# Mutating a nanobody against an acyltransferase

An aspartate sits on a target helix, close to a lysine and a leucine, offering charge and greasy surface side by side. The target is a phospholipid:diacylglycerol acyltransferase from the Terrabacteria group, possibly just one domain of it, and the binder is a nanobody. All structures and outcomes here are computed, not measured.

Target: MINYVTNLNEINSEQLNGFFVGWMKPISKDRHYRILENSSYFVLAIDSTTKLVVGFINALSDGLNFAFIPMLEVLPEYQKQGIGSTLMNKMLDLLDPISCIDLSCDENMQSFYEQFNMIKSHGMVIRKH

Starting nanobody: QVQLQESGGGLVQAGGSLRLSCKASGITSNKYMATWYRQAPGKERELVALITSSGNTNTVDSVKGRFTISRDNVQNTVYLEMNNLKPEDTAVYYCNAWDLSSRKDYWGQGTQVTVSS

This is the structural model for those sequences.
């Protein structure tokens, strides 16, 4: 059973294990927790059996016109169960008052995001290594 | 007090159709995201379809094209139209409402759907 929460009241960093799959330098679970704490909005998917976080989405926003969704990730063994779509739809419902919602993704993920009426665009990035 | 009441379940032959209803009370009709889940015997509860407070929908691949979720905000009711039913669709179907302001989940008691071959 997957439960979805929007606060950290019953969550500690030990429940945030295994994220940032494929990153050269994965963010530590303590830093991941702090990122969520400092996000304007987030949703966590929790496996009620293990109590582990198995998926998350966050957003950075002014609460008025602009939001950016920097991360949406579902752990590999939990993919293709509708968790990613549920996280995205819950986030979009929370962001409903916001007129501009942007993200960046790999080309192979664009079709996933198009199902939420997002359009392809161009971006500029700095990646510091 | 928020209450969700499912109805419309029953026994149907493969290839048939059913329409499930979830009547909500004690919650504002345009202030929750609704989700249908199902649980087959011996299996975990799984997501089937969802509808946002603004009416956007998503369905899982296994039922895409066969099941349609919709909402009537006047009647405060969420529907699941199930077509071309298969024995694999046999389960207890649960309605969930996720209140946008309180961030709380509310659950119905479930309605049985049985698809005979």
């Amino acid at each position: 059973m997957i439960n979805y929460v929007t606060n950290l009241n019953e969550i500690n960093s030990e429940q945030l294990n295994g994220f940032f799959v494929g990153w050269m330098k994965p963010i530590s679970k303590d830093r991941h927790y702090r990122i969520l704490e400092n996000s304007s909005y987030f949703v966590l998917a929790i496996d009620s059996t293990t109590k582990l976080v198995v998926g998350f989405i966050n957003a950075l926003s002014d609460g008025l016109n602009f939001a950016f969704i920097p991360m949406l990730e579902v752990l590999p063994e939990y993919q293709k169960q509708g968790i990613g779509s549920t996280l995205m739809n819950k986030m979009l419902d929370l962001l409903d008052p916001i007129s501009c919602i942007d993200l960046s993704c790999d080309e192979n993920m664009q079709s996933f995001y198009e199902q939420f009426n997002m359009i392809k665009s161009h971006g500029m990035v700095i990646r510091k290594h | 007090q928020v209450q969700l009441q499912e109805s419309g379940g029953g026994l149907v032959q493969a290839g048939g159709s059913l329409r499930l209803s979830c009547k909500a009370s004690g919650i504002t009709s345009n202030k929750y995201m609704a989700t249908w889940y199902r649980q087959a015997p011996g299996k975990e509860r799984e997501l089937v379809a969802l509808i946002t407070s603004s009416g956007n929908t998503n369905t899982v691949d296994s039922v895409k094209g066969r099941f349609t979720i919709s909402r009537d905000n006047v009647q405060n009711t969420v529907y699941l139209e199930m077509n071309n039913l298969k024995p694999e669709d046999t389960a207890v179907y649960y309605c969930n409402a996720w209140d946008l302001s309180s961030r709380k989940d509310y659950w119905g008691q479930g309605t049985q759907v049985t698809v005979s071959s």

Numbering runs sequentially along each chain, not by an antibody scheme. That aspartate is the target's Asp93. Mutations are always in the nanobody, and each mutant is built from, and compared with, the best design so far.

## 1. Leu100Val

Q: Leu100 in CDR3 rests against target Asp93. What does shortening it to valine do?

A: The mutant comes out ahead in the prediction and is carried forward. Val100 touches both Asp93 and target Leu94, so the compact side chain probably fits this stretch of helix better.

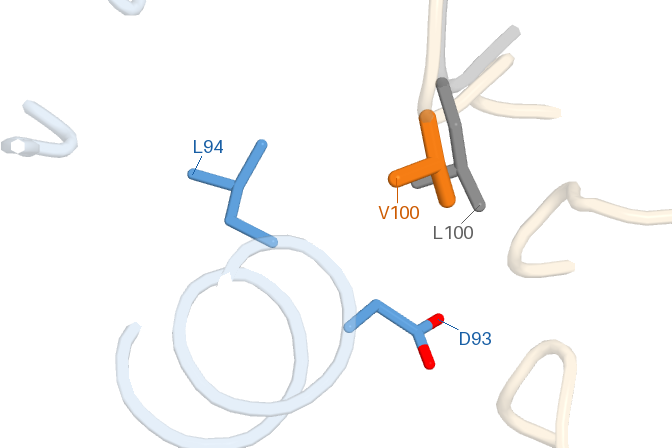
Leu100Val by target Asp93 and Leu94, with the old side chain gray, the new one orange and target residues blue. Here and below, any dashes link polar atoms that lie close in one sampled model; the discussion ignores those that don't recur across predictions.

## 2. Met33Thr, Asn56Gln, Trp98Glu

Q: Met33 (CDR1) contacts target Asn89 and Lys90, Asn56 (CDR2) grazes Asn117, and Trp98 (CDR3) lies on Lys90 and Leu94. How do these replacements fare?

A: They come out far behind in the prediction, with no reliable placement on the target. Losing two large nonpolar side chains is a plausible cause, though neither loss is isolated.

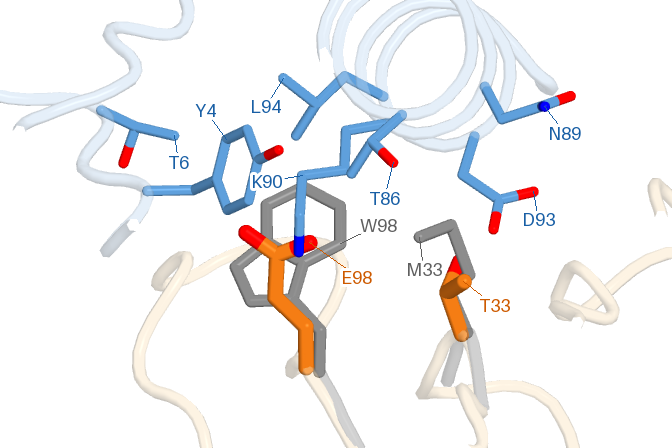
Trp98Glu and Met33Thr, laid onto the earlier pose, near target Asn89, Lys90 and Leu94.

## 3. Asn56Leu, Asn58Phe

Q: In CDR2, Asn56 brushes target Asn117 and Asn58 hydrogen-bonds to Gln115. What if both become hydrophobic?

A: The prediction puts this mutant far ahead, and both mutations stay. Leu56 meets target Phe116, while Phe58 covers Gly82 and Ser85. Those small residues likely leave room for a ring, but the gain belongs to the pair.

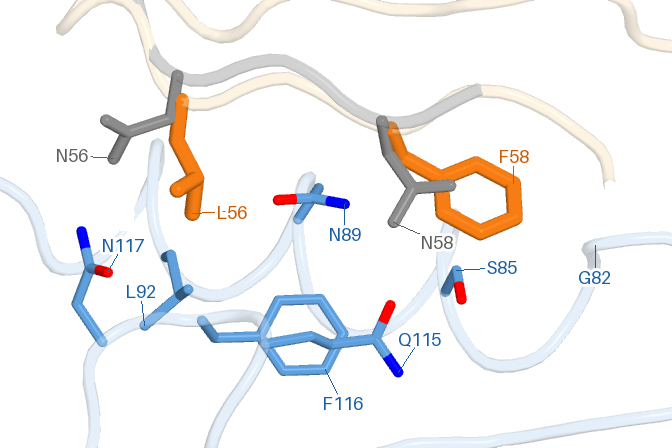
Asn58Phe and Asn56Leu near target Gly82, Ser85 and Phe116.

## 4. Ser54Asp

Q: Ser54 in CDR2 only skims target Asp93 and Asp96. What does an aspartate do here?

A: It falls far behind in the prediction, and the complex becomes uncertain. Repulsion from the two target aspartates is the likely reason.

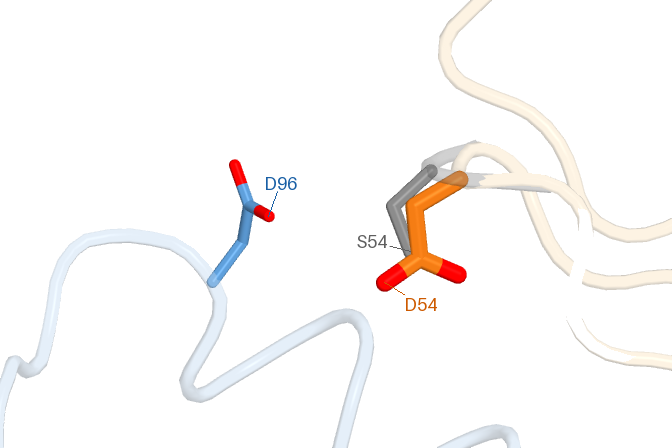
Ser54Asp beside target Asp96.

## 5. Ser53Phe, Phe58Asn, Trp98Tyr

Q: Ser53 (CDR2) hydrogen-bonds to target Asp93 through backbone and side chain. Phe58 covers Gly82 and Ser85, and Trp98 covers Lys90 and Leu94. What follows from changing all three?

A: The mutant comes out far behind, with no convincing predicted arrangement. It gives up a hydroxyl and alters two aromatic contacts, and any of these could matter.

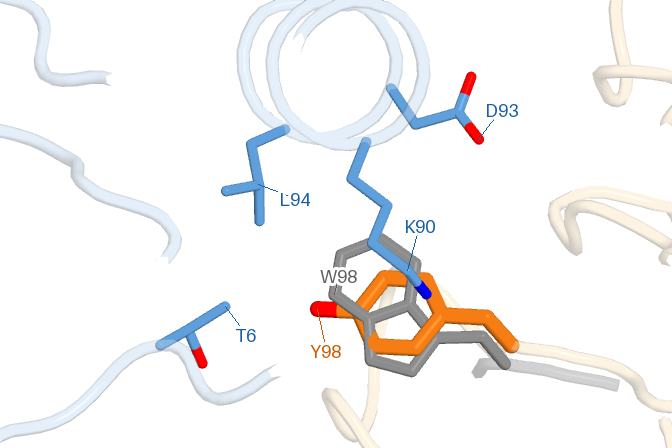
Trp98Tyr near target Lys90 and Leu94.

## 6. Thr52Tyr, Trp98Asp, Arg103Phe

Q: Thr52 (CDR2) touches target Asn89 and Asp93, and Trp98 touches Lys90 and Leu94. Arg103 (CDR3) hydrogen-bonds to Thr6 and leans on Thr6 and Leu94. Where does this combination land?

A: Far behind in the prediction, without a dependable binding geometry. Tyrosine may crowd the helix, and aspartate cannot replace tryptophan's broad surface.

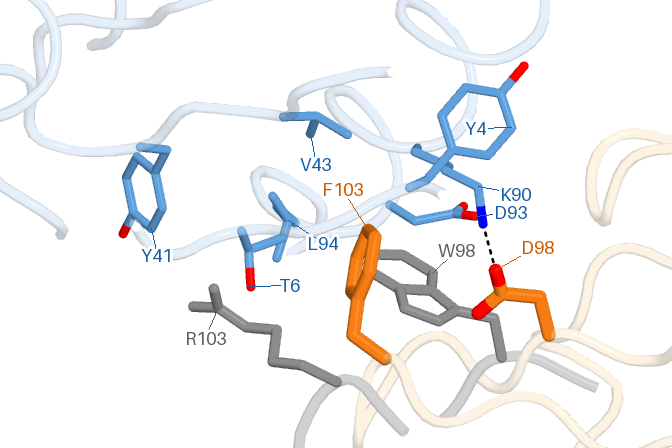
Arg103Phe and Trp98Asp near target Thr6, Lys90 and Leu94.

## 7. Tyr32Thr, Leu50Ala

Q: Tyr32 (CDR1) grazes target Asp93, and Leu50 (CDR2) sits against Thr86 and Asn89. What happens when both shrink?

A: The prediction leaves the mutant far behind. Thr32 still grazes Asp93, but Ala50 hardly reaches Asn89, and Phe58 trades target Gly82 for Gln115 and Phe116. A gap at position 50 may be responsible, although Tyr32 could also support its own loop.

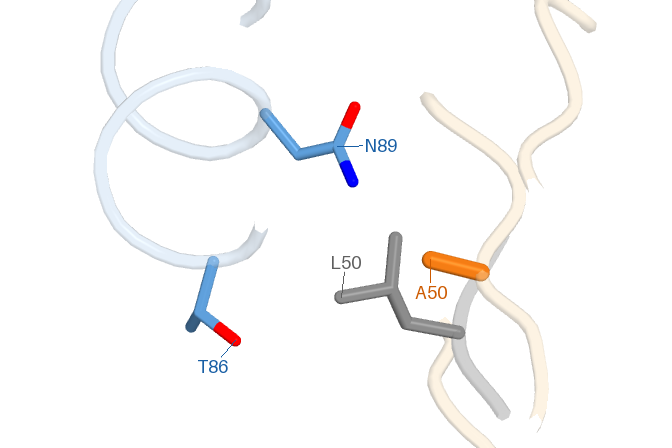
Leu50Ala by target Thr86 and Asn89.

## 8. Met33Leu, Arg103Leu

Q: Met33 contacts target Asn89 and Lys90, while Arg103 engages Thr6 and Leu94. How do two leucines compare?

A: They come out about level in the prediction and are not kept. Leu33 preserves methionine's contacts, whereas Leu103 loses the hydrogen bond and barely reaches either partner. Arginine may be dispensable, or the mutations may offset each other.

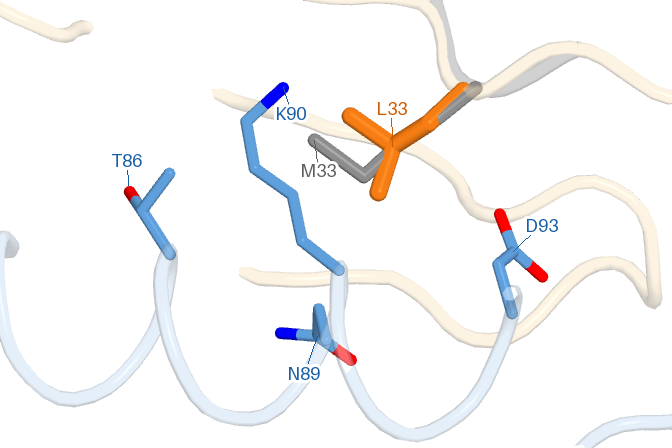
Met33Leu by target Asn89 and Lys90.

## 9. Met33Leu, Thr52Gly, Leu56Asn

Q: Met33 touches target Asn89 and Lys90, Thr52 touches Asn89 and Asp93, and Leu56 touches Phe116. What does this set do?

A: It comes out ahead in the prediction, and all three mutations are kept. Leu33 adds target Thr86, Gly52 just brushes Asn89, and Asn56 hydrogen-bonds to Asn89 while retaining Phe116. Nanobody Lys31 now lies against target Asp96, though Ser53 loses its backbone hydrogen bond. Removing threonine's bulk may let the loops settle differently, but no mutation earns the credit alone.

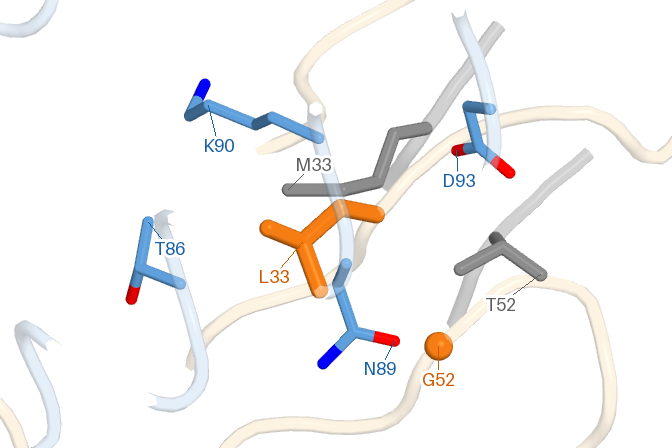
Met33Leu and Thr52Gly along target Thr86, Asn89, Lys90 and Asp93.

## 10. Lys31Glu, Arg103Tyr

Q: Lys31 (CDR1) forms a salt bridge with target Asp96, and Arg103 engages Thr6 and Leu94. What if both positive charges go?

A: This mutant trails far behind in the prediction, its position on the target unresolved. Glutamate probably turns attraction to Asp96 into repulsion, and tyrosine's share is unknown.

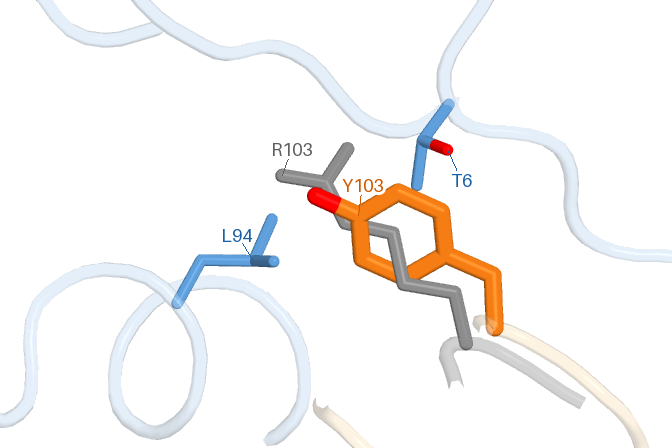
Arg103Tyr near target Thr6 and Leu94.

## 11. Leu50Trp, Phe58Leu

Q: Leu50 now rests on target Ser85 and Thr86, and Phe58 on Gln81, Gly82 and Ser85. How does redistributing their bulk turn out?

A: The pair comes out far behind, and no trustworthy complex is predicted. Tryptophan may be too large against the helix, while leucine lacks phenylalanine's flat face.

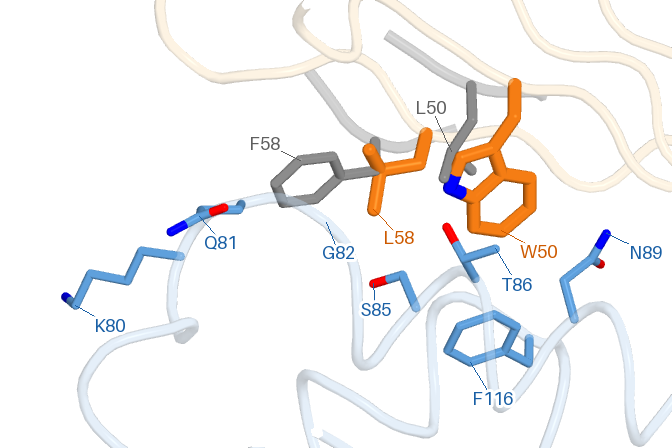
Leu50Trp and Phe58Leu near target Gln81, Gly82, Ser85 and Thr86.

## 12. Lys31Asn, Phe58Asn, Arg103Thr

Q: Lys31 pairs with target Asp96, Phe58 spans Gln81, Gly82 and Ser85, and Arg103 engages Thr6 and Leu94. What do smaller polar residues achieve?

A: The prediction places them far behind. Asn31 has no lasting contact, Asn58 touches Ser85 and hydrogen-bonds to Gln115, and Thr103 keeps only Thr6. Added hydrogen bonds apparently cannot repay the lost salt bridge and packing.

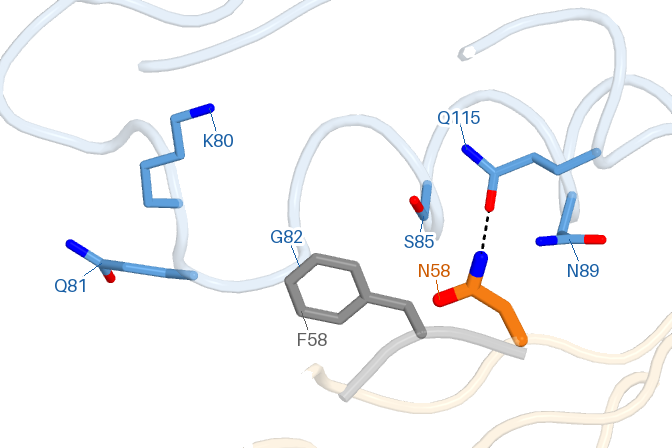
Phe58Asn near target Gly82, Ser85 and Gln115.

## 13. Ser53Ile, Thr57Val

Q: Ser53 hydrogen-bonds to target Asp93, and Thr57 (CDR2) skims Gln115. What is the effect of removing both hydroxyls?

A: The mutant comes out behind in the prediction. Ile53 lies against Asp93 and bonds to it through the backbone, while Val57 makes no stable contact. A carboxylate probably prefers serine's hydroxyl to a greasy neighbor.

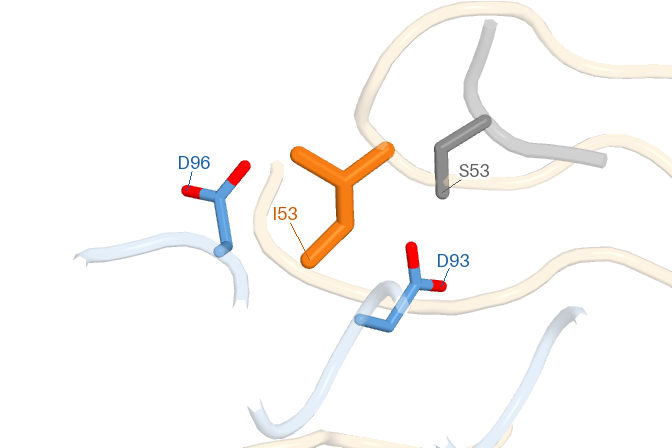
Ser53Ile by target Asp93 and Asp96.

## 14. Leu33Phe, Leu50Ile, Asn56Thr

Q: Leu33 contacts target Thr86, Asn89 and Lys90, Leu50 contacts Ser85 and Thr86, and Asn56 contacts Asn89 and Phe116. How does reshaping all three go?

A: It leaves the design far behind in the prediction, with no clear docking position. Extra bulk and altered branching may spoil the fit along the helix.

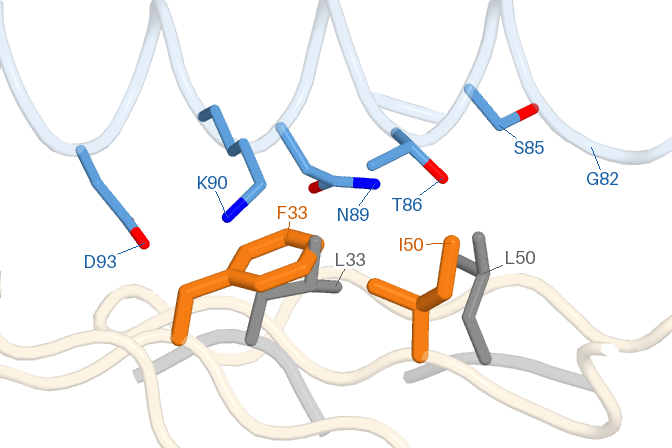
Leu33Phe and Leu50Ile along target Ser85, Thr86, Asn89 and Lys90.

## 15. Gly52Tyr

Q: Gly52 lightly touches target Asn89. What does a tyrosine do there?

A: The mutant comes out far behind in the prediction and lacks a credible bound arrangement. There is probably no room for a ring, consistent with mutant 6.

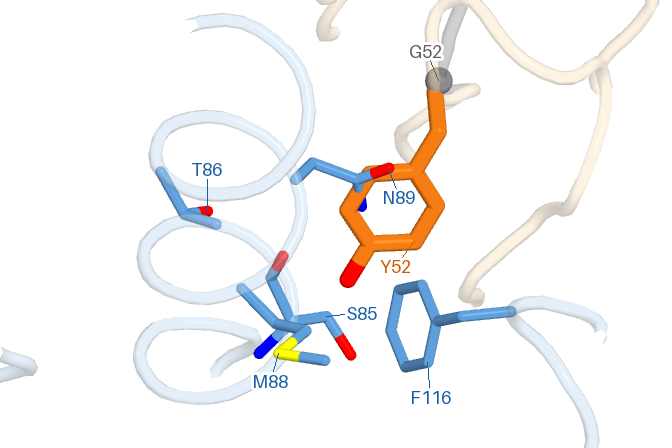
Gly52Tyr, laid onto the earlier pose, near target Ser85, Met88 and Asn89.

## 16. Leu33Phe

Q: Leu33 sits against target Thr86, Asn89 and Lys90. How does phenylalanine alone compare?

A: It ends up far behind in the prediction. Phe33 touches the same residues, although nanobody Lys31 no longer lies against target Asp96. The contacts hardly explain so large a drop, but the ring may push CDR1 outward.

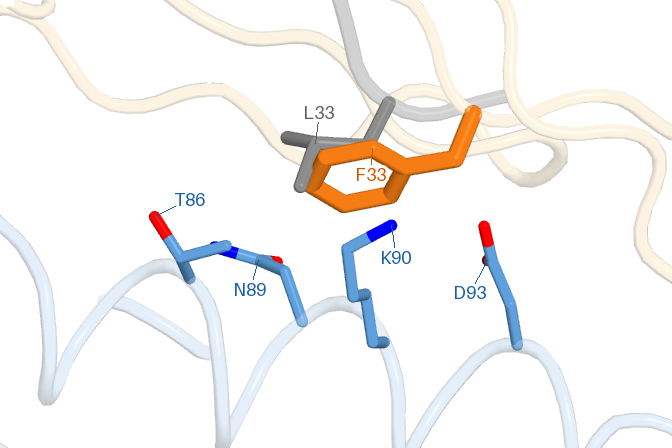
Leu33Phe by target Thr86, Asn89 and Lys90.

## 17. Leu33Asp, Asn56Arg

Q: Leu33 contacts target Thr86, Asn89 and Lys90, while Asn56 hydrogen-bonds to Asn89 and touches Phe116. What do charges do here?

A: They come out far behind in the prediction. Asp33 hydrogen-bonds to Asn89 and pairs with Lys90, but sits close to target Asp93. Arg56 moves onto target Leu92, and Lys31 loses its salt bridge. Repulsion and lost contacts plausibly outweigh the new ion pair.

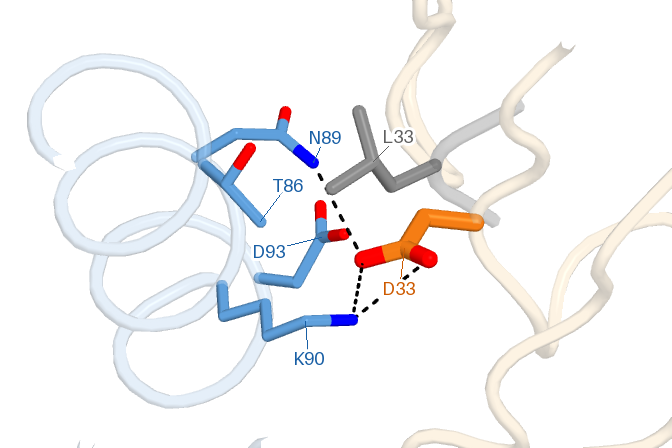
Leu33Asp near target Asn89, Lys90 and Asp93.

## What this target wants

The best design overall is mutant 9, far ahead of the start in the prediction. It differs by Met33Leu, Thr52Gly, Asn58Phe and Leu100Val.

Final nanobody: QVQLQESGGGLVQAGGSLRLSCKASGITSNKYLATWYRQAPGKERELVALIGSSGNTFTVDSVKGRFTISRDNVQNTVYLEMNNLKPEDTAVYYCNAWDVSSRKDYWGQGTQVTVSS

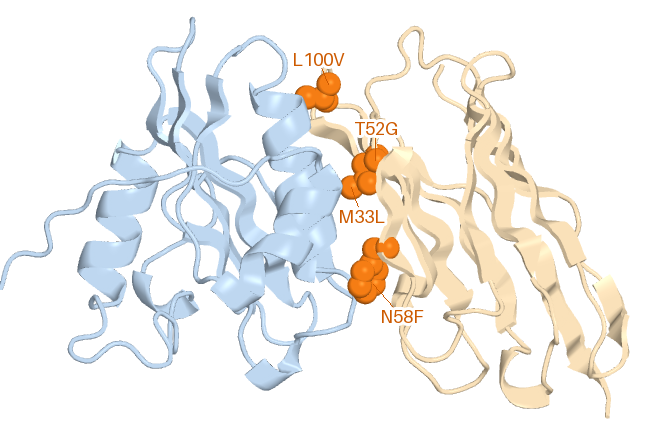
The final complex, with the target pale blue, the nanobody pale orange and side chains that differ from the start as orange spheres.

The predictions favor close-fitting nonpolar side chains along the target's Ser85 to Leu94 helix: leucine at nanobody positions 33 and 50, tryptophan at 98 and valine at 100. Phe58 covers the Gly82 end, and position 52 does well small. Positions 50, 58 and 98 change only in combinations, so their individual roles are less certain.

Around this core, the modelled interface pairs nanobody Lys31 with target Asp96, Ser53 with Asp93, Asn56 with Asn89, and Asp105 with Lys90. Arg103 reaches target Thr6 but may be replaceable.

The predictions disfavor aromatic rings at 33 and 52, acidic residues near target Asp93 and Asp96, and exchanging broad packing for small polar side chains.